# Reshaping a nanobody against a fission yeast kinase

The starting design was a 117-residue nanobody set against putative uridine kinase C227.14 from *Schizosaccharomyces pombe*, its loops spanning a helix and the neighboring strand and loops.

Target sequence: MALQVDAPDVSSYDELYNRAVELLKHQQRVLIGLAGGPGSGKSTLCAILAKAWNERFGSEIVKIIPMDGFHYSLEELDRFDNPEKARALRGAEWTFDADLFYSLVRLMKKITDRELYAPSFDHAIGDPVVDDICVEPKNRILIFEGNYLLLNKPPWSDACKLYDIKAYLPVEHSVARARVAHRHLVSGLCATEEEAIERTDRNDMINLTFVEKNMVTPDIVLQQLRLKTVKTSSL

Starting design: QWQLVESGGGLVQAGGSLRLSCTASGFTFRRYYMGWYRQTAGNEREWVAFITWGGKTTYADSVKGRFTISRDNAKNTVYLQMNSLKPEDTAVYYCAAVPYEGDYDYWGQGTPVTVSS

Structure prediction before any mutation:
């Protein structure tokens, strides 16, 4: 069953919007670091927010930059001391190029008057795509989203000093576990439900716990989207 | 320990061409945007061109169609091909790795270019 979080107040999305709009009065670009562990639904939330805010402004003022584009490529992981382990644990903090990510956050903060590019991740290929996301001067709100954006460990913690707003989307562990295991099964990463659950527990749930225990204090804690319970969701 | 060394500047007549080179050492070249800037006496440095990690290029309006930036990651070198040069292109040209921690120390020494009428 899809899971549902009852929230007495969903005003956290409005608070995020209002803070971003206020900052736009004083600066050309606003950077939002939006973190959430595996299975939190952060990518879906960001897509919904970007669509709503862009419609409200009548232009593409919001651009989303997923952390996924900063995975080390499979070729790069094969150069690690233990490539089998690196591939098996892909998604752990150390399998991302954190230095490149920090460099990009600095670039996007400093350079606002020309086109810049960020990598994306192609899930069908299973690898990053260089220069796939174009950031233009009209993109005055950048939402960086990913697992480790608020991690209290350099260089992730250095990037935190550059975000104008630090936002976190929490998720209940049972909900995250179910969502991630289902995703592994549907994507074909795992052939059976038993295999999907085991992989989720060995990898994704460890990463979720690591994030929760090692993050800086967010400025805004976001409410979960209400999801219908009747079918599987990739949210 | 990191270095950016520009070369290829000189005196050229209007309408002529020059090719600037900038060789980098002491850092991971391929992970940086590389750029060319120029500066005339009494003015701030002006951005000329960027080239991304993957080779996409962006130019200032004043040089579009005349200048071409390129990079060779195997040789840690960035180039600026300058065609149809004009007297207003006269400046000291700098390459830079942008951005870097500290933001100020990834400049080369510069190579002067003089375009005579």
């Amino acid at each position: 069953m899809a899971l549902q979080v009852d929230a007495p107040d969903v005003s956290s999305y409005d608070e995020l919007y209002n803070r971003a709009v206020e900052l736009l009065k004083h600066q050309q670009r606003v950077l939002i670091g939006l973190a959430g562990g595996p299975g939190s639904g952060k990518s879906t939330l960001c897509a919904i927010l970007a669509k709503a805010w862009n419609e409200r402004f009548g232009s593409e003022i919001v651009k989303i930059i997923p952390m996924d584009g900063f995975h080390y490529s499979l070729e790069e992981l094969d150069r690690f001391d233990n490539p089998e382990k690196a591939r098996a644990l892909r998604g752990a903090e150390w399998t991302f190029d954190a230095d490149l990510f920090y460099s990009l956050v600095r670039l996007m903060k400093k350079i606002t008057d020309r086109e810049l590019y960020a990598p994306s991740f192609d899930h069908a290929i299973g690898d990053p795509v260089v220069d796939d996301i174009c950031v233009e001067p009209k993109n005055r709100i950048l939402i960086f989203e990913g697992n480790y954006l608020l991690l209290n460990k350099p260089p992730w913690s250095d990037a935190c000093k550059l975000y104008d707003i630090k936002a976190y989307l929490p998720v209940e562990h049972s909900v995250a576990r179910a969502r991630v295991a289902h995703r592994h099964l549907v994507s074909g990463l795992c052939a059976t439900e038993e295999e999907a659950i085991e992989r989720t527990d060995r990898n994704d749930m460890i990463n979720l716990t690591f994030v929760e225990k090692n993050m800086v204090t967010p400025d805004i804690v976001l409410q979960q989207l209400r999801l219908k319970t009747v079918k599987t969701s990739s949210l | 320990q990191w270095q950016l060394v520009e070369s290829g500047g000189g005196l050229v007549q209007a309408g002529g061409s020059l090719r600037l080179s900038c060789t980098a050492s002491g850092f991971t070249f391929r992970r940086y945007y590389m750029g060319w800037y120029r500066q005339t006496a009494g003015n701030e440095r002006e951005w000329v061109a960027f080239i991304t990690w993957g080779g996409k290029t962006t130019y200032a309006d004043s040089v579009k169609g005349r200048f071409t930036i390129s990079r060779d990651n195997a040789k840690n070198t960035v180039y600026l091909q300058m065609n149809s040069l004009k007297p207003e292109d006269t400046a000291v040209y700098y390459c830079a790795a942008v951005p870097y921690e500290g933001d100020y120390d990834y400049w080369g020494q510069g190579t002067p270019v003089t375009v005579s009428s």

Every structure and binding effect described here was computed, not measured. Residues are numbered sequentially along each chain, without an antibody scheme.

The binder's Y33, F50, W53 and P99 covered a hydrophobic patch that included target L100, L104, L107, I111 and L116. At one edge, binder R30 and R31 formed salt bridges with target E76, and R31 also paired with target D97. At another, binder T52, G54 and K56 gathered around target D131.

## R to S at position 30, E to P at position 101

Predicted binding after these two swaps was slightly stronger. Serine gave up the salt bridge to target E76, position 101 made no lasting contact as either residue, and binder P99 gained packing against target S103. Proline may have stiffened the CDR3 loop, but the contacts do not clearly explain the gain. Both swaps were carried forward.

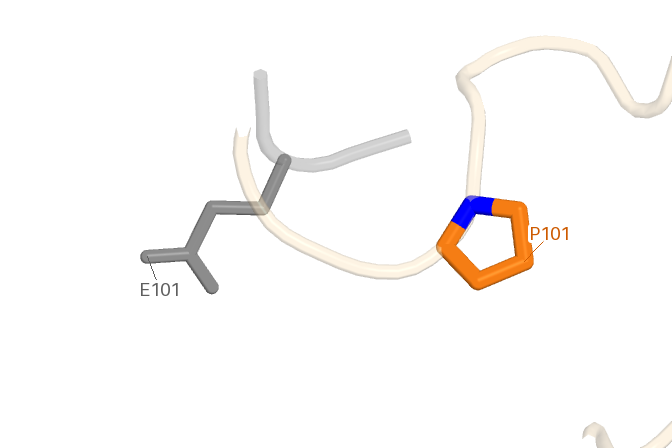
E to P at position 101, with the old side chain gray and the new one orange; target residues, blue in close-ups, are too distant to appear here. Dashes in these pictures mark polar contacts in a single prediction; some don't hold up in repeat predictions, and the text doesn't count them.

## P to E at position 101, D to E at position 103

For this candidate, computed affinity declined. Binder P101 had been clear of the target and D103 had grazed target Y102; the two glutamates only brushed target R106, without forming salt bridges. Binder P99 also lost its packing against target S103, consistent with P101 helping to shape the loop. Neither swap was kept.

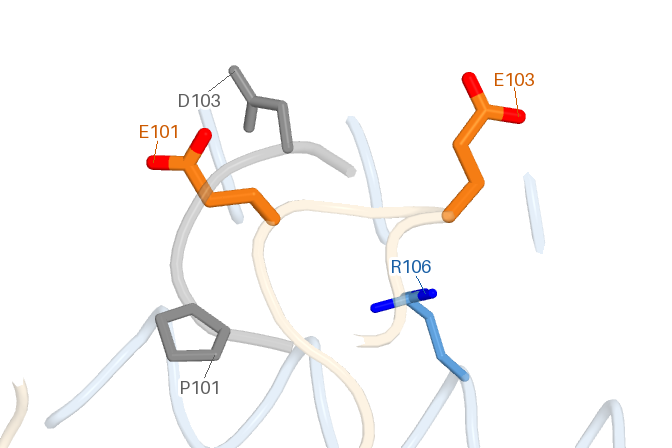
P to E at position 101 and D to E at position 103, beside target R106.

## R to H at position 31, T to K at position 58, D to W at position 103

Together, these swaps were predicted to strongly disfavor complex formation. Binder R31 had paired with target E76 and D97 and leaned on target L100, while binder T58 and D103 made only glancing contacts. The candidate could not be placed reliably, so its new contacts are unknown. A shorter, mostly neutral histidine would be a poor substitute in those salt bridges, though any of the swaps could have contributed. All were dropped.

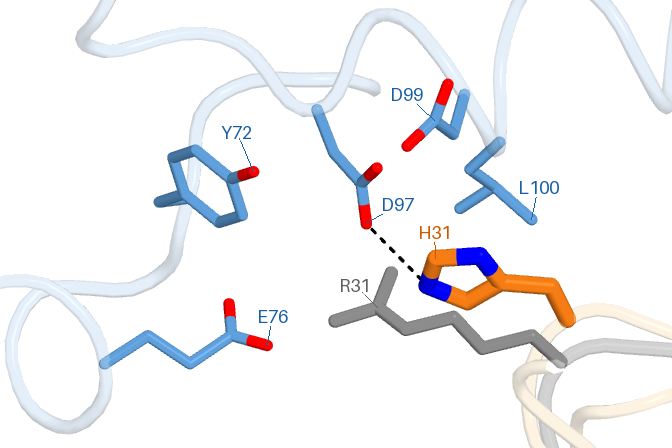
R to H at position 31, with target Y72, E76, D97, D99 and L100.

## T to I at position 58, V to I at position 98, Y to S at position 104

This trio gave a better predicted binder than the best design so far. Binder T58 had skimmed target E115, whereas I58 packed against both E115 and Y117. Binder I98 likewise turned a light touch on target L107 into packing, and position 104 had no stable contact either way. The larger nonpolar side chains plausibly filled small gaps. All three swaps were kept, although binder R31 lost its salt bridge to target E76.

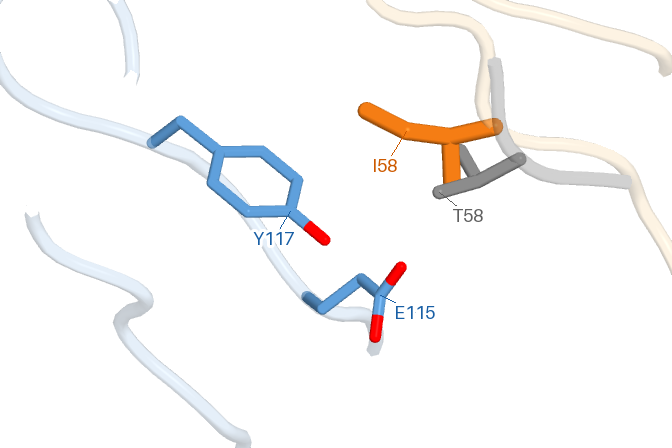
T to I at position 58, beside target E115 and Y117.

## R to Y at position 31, Y to D at position 32

The modeled complex suggested that these swaps greatly loosened binding. Binder Y31 lost arginine's salt bridge to target D97 and found no steady replacement. Position 32 went from grazing target S103 and R106 to resting on L100. Binder Y33 gained target L104, but W53 came off target L100 and L104, and F50 off target R114. Removing a positive charge and adding a negative one near an acidic patch may have shifted the whole fit. The candidate was discarded.

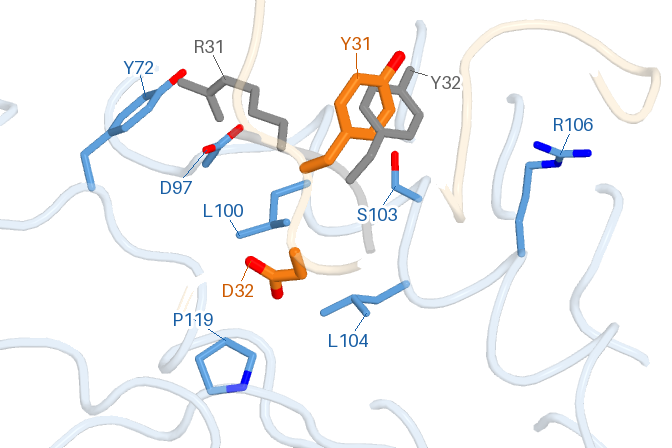
R to Y at position 31 and Y to D at position 32, among target residues including D97, L100, S103 and R106.

## S to F at position 104

The model suggested that this swap left affinity about where it was. Unlike serine, phenylalanine reached target K110 and I111. Binder D103 also gained a salt bridge to target K110, and binder W53 met target P119. The extra contacts brought no clear predicted benefit, so serine stayed.

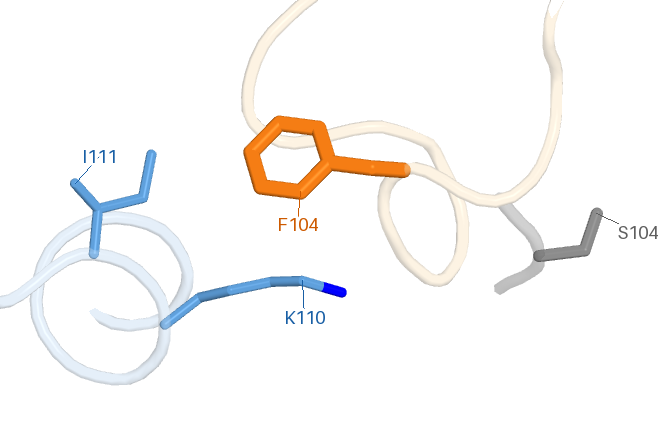
S to F at position 104, beside target K110 and I111.

## A to K at position 97, S to Y at position 104

Predicted binding after this pair was far weaker. Neither position held a contact with the target before or after. Binder I58 lost its packing against target E115, while T52 gained some against target Y117, changes that hardly explain so large a drop. A long, charged lysine at the base of CDR3 may have disturbed the nanobody itself. Both swaps were rejected.

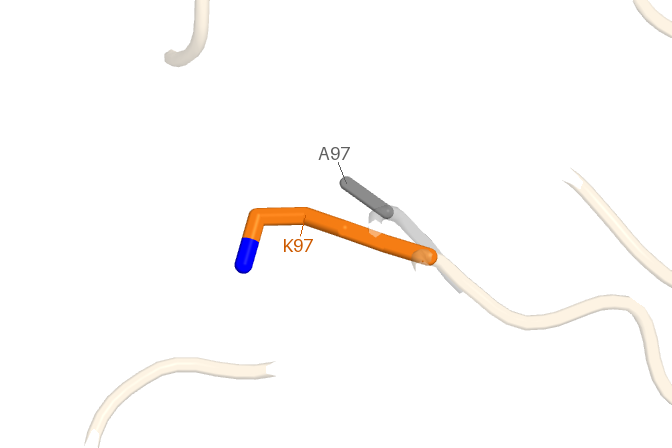
A to K at position 97, with no target residue near enough to show.

## Y to E at position 100, S to F at position 104

For this candidate, computed affinity improved. Binder Y100 had made a backbone hydrogen bond to target R106. Glutamate retained it and added salt bridges to target R106 and K110, positive residues about one helical turn apart. Position 104 had no persistent contact here, and phenylalanine alone had made little difference, so charge pairing is the likelier explanation. Both swaps were carried forward.

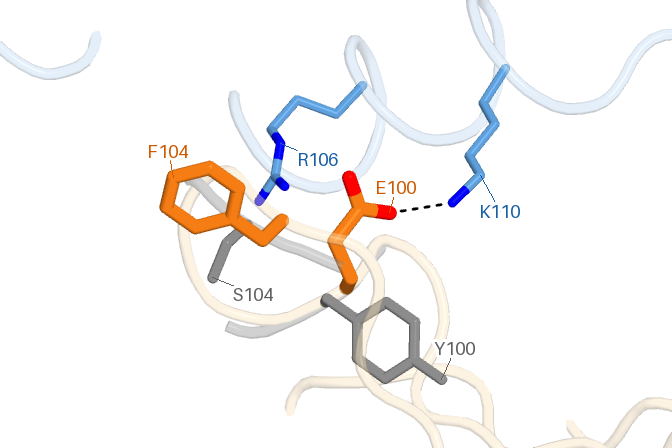
Y to E at position 100 and S to F at position 104, with target R106 and K110.

## F to W at position 50, F to Y at position 104

These swaps were expected to make complex formation much less favorable. Binder W50 touched target I111, R114 and L116, as phenylalanine had, and position 104 remained unengaged. Elsewhere, binder R31 and W53 gained contacts, but T52, I58 and I98 lost packing against target D131, Y117 and L107, respectively. Tryptophan's larger double ring may have wedged the surfaces apart. Neither swap was kept.

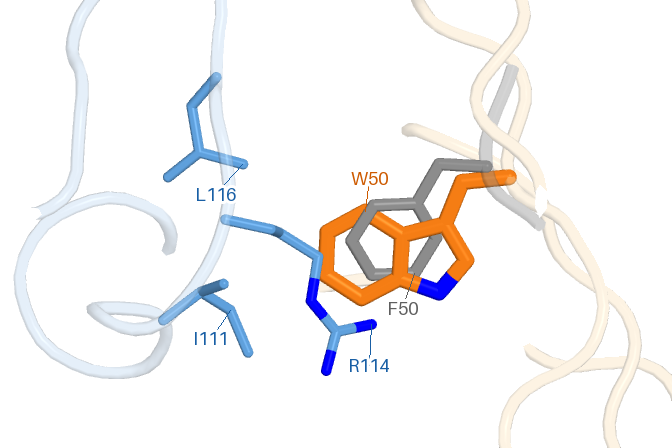
F to W at position 50, against target I111, R114 and L116.

## S to R at position 30, F to Y at 50, W to F at 53, F to Y at 104, Y to H at 106

These five swaps made a slightly better predicted binder than the best design so far. Binder R30 formed a salt bridge with target D97, where serine had no regular partner. Binder Y50 preserved the packing against target I111, R114 and L116 and added a hydrogen bond to R114, while the smaller F53 still covered target L100 and L104. Binder positions 104 and 106 stayed out of steady contact.

Binder R31 also gained a salt bridge to target D99 and a backbone hydrogen bond to target S103. Adding polar contacts around intact packing may have helped, but no single swap can take the credit. All five were kept.

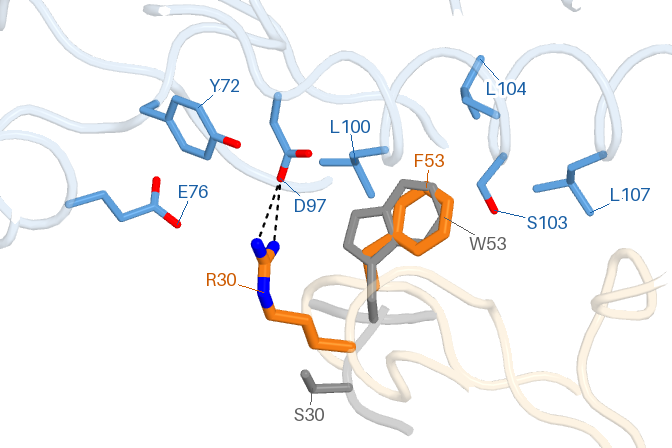
W to F at position 53 and S to R at position 30, with target residues including E76, D97, L100 and L104.

## I to Q at position 58

The modeled complex suggested that this swap left binding essentially unchanged. Isoleucine had packed against target E115 and Y117, whereas glutamine only brushed E115. Binder T52 lost packing against target D131, but binder G54 gained a backbone hydrogen bond to it, and R30 paired with target E76. These changes may have canceled out, and isoleucine stayed.

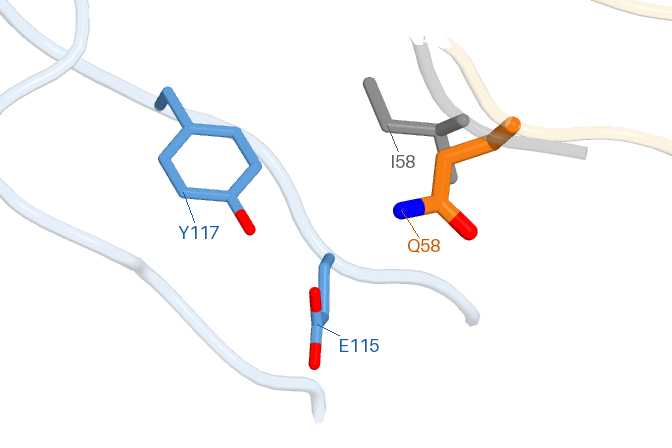
I to Q at position 58, beside target E115 and Y117.

## A to P at position 41, I to Q at position 58

With these swaps, the model put affinity at about its previous level. Binder position 41, in the framework, had no lasting target contact as either residue. This time Q58 replaced isoleucine's packing with a hydrogen bond to target E115, and the same shifts appeared at binder R30, T52 and G54. Position 58 seemed to tolerate a polar side chain, but neither swap was adopted.

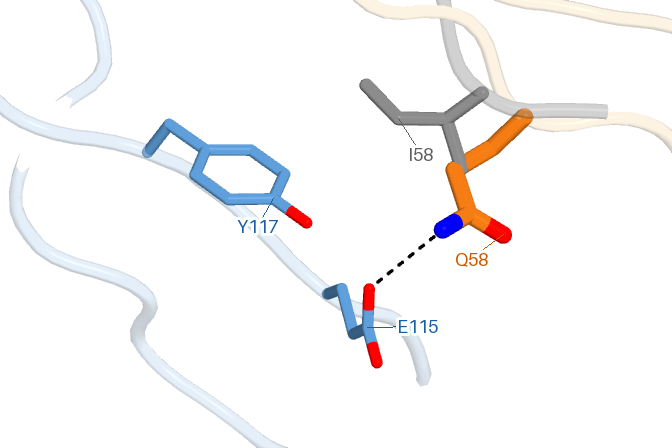
I to Q at position 58 in this candidate, with target E115 and Y117.

## P to A at position 87

Predicted binding after this swap was about the same. Neither residue engaged the target from this framework site. Binder R30 gained a salt bridge to target E76, again without an evident benefit, and proline was retained.

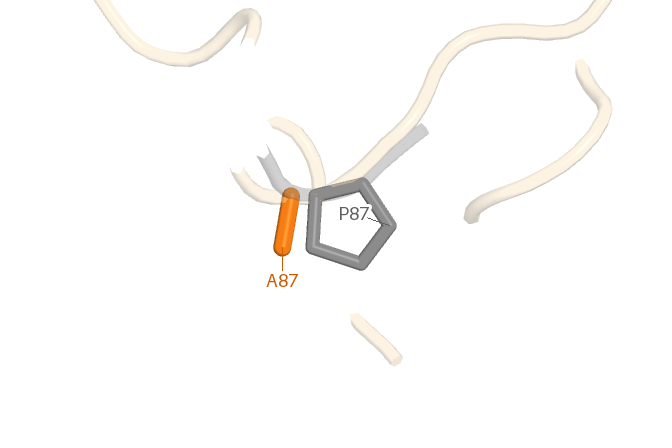
P to A at position 87, with no target residue close enough to draw.

## G to E at position 54, I to Y at position 58

For this candidate, computed affinity fell sharply. Binder G54 had lain lightly against target V130 and D131, and I58 had packed against target E115 and Y117. No trustworthy arrangement emerged for the new complex. Glutamate may have crowded the loop or repelled target D131, or tyrosine may have been too bulky. Both swaps were dropped.

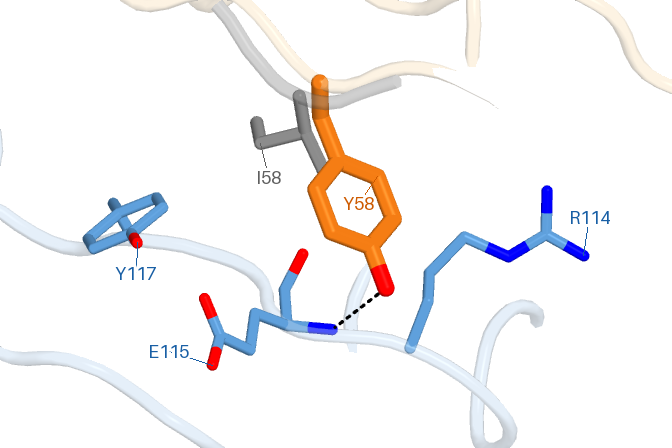
I to Y at position 58, with target R114, E115 and Y117.

## The best design

The five-swap candidate was the best overall, with a confidently modeled interface and far better predicted binding than the start.

Final design: QWQLVESGGGLVQAGGSLRLSCTASGFTFRRYYMGWYRQTAGNEREWVAYITFGGKTIYADSVKGRFTISRDNAKNTVYLQMNSLKPEDTAVYYCAAIPEPGDYDHWGQGTPVTVSS

It differed from the starting nanobody in carrying Y50, F53, I58, I98, E100, P101 and H106.

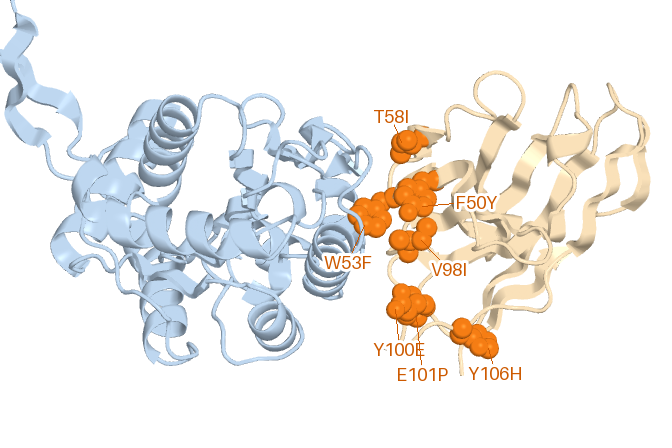
The whole final complex, with the target pale blue, the binder pale orange and side chains that differ from the start shown as orange spheres.

## What this target wants from a binder

The predictions favor a snug hydrophobic center. Binder Y33, an aromatic at 53, I98 and P99 cover the target's leucine-rich patch. Position 50 suits phenylalanine or tyrosine against target I111, R114 and L116. At 58, isoleucine packs against target E115 and Y117, though glutamine does about as well.

Around that center, they favor complementary charges: arginine at binder 31 facing target D97 and D99, and glutamate at binder 100 facing target R106 and K110. Arginine at binder 30 appears optional. Binder T52 and K56 hold the edge at target Y117 and D131.

The predictions argue against replacing binder R31, or introducing tryptophan at 50, lysine at 97, or glutamate at 54 with tyrosine at 58, although each warning comes from combined swaps. They give little reason to pursue extra contacts from binder position 104 or a salt bridge to target E76.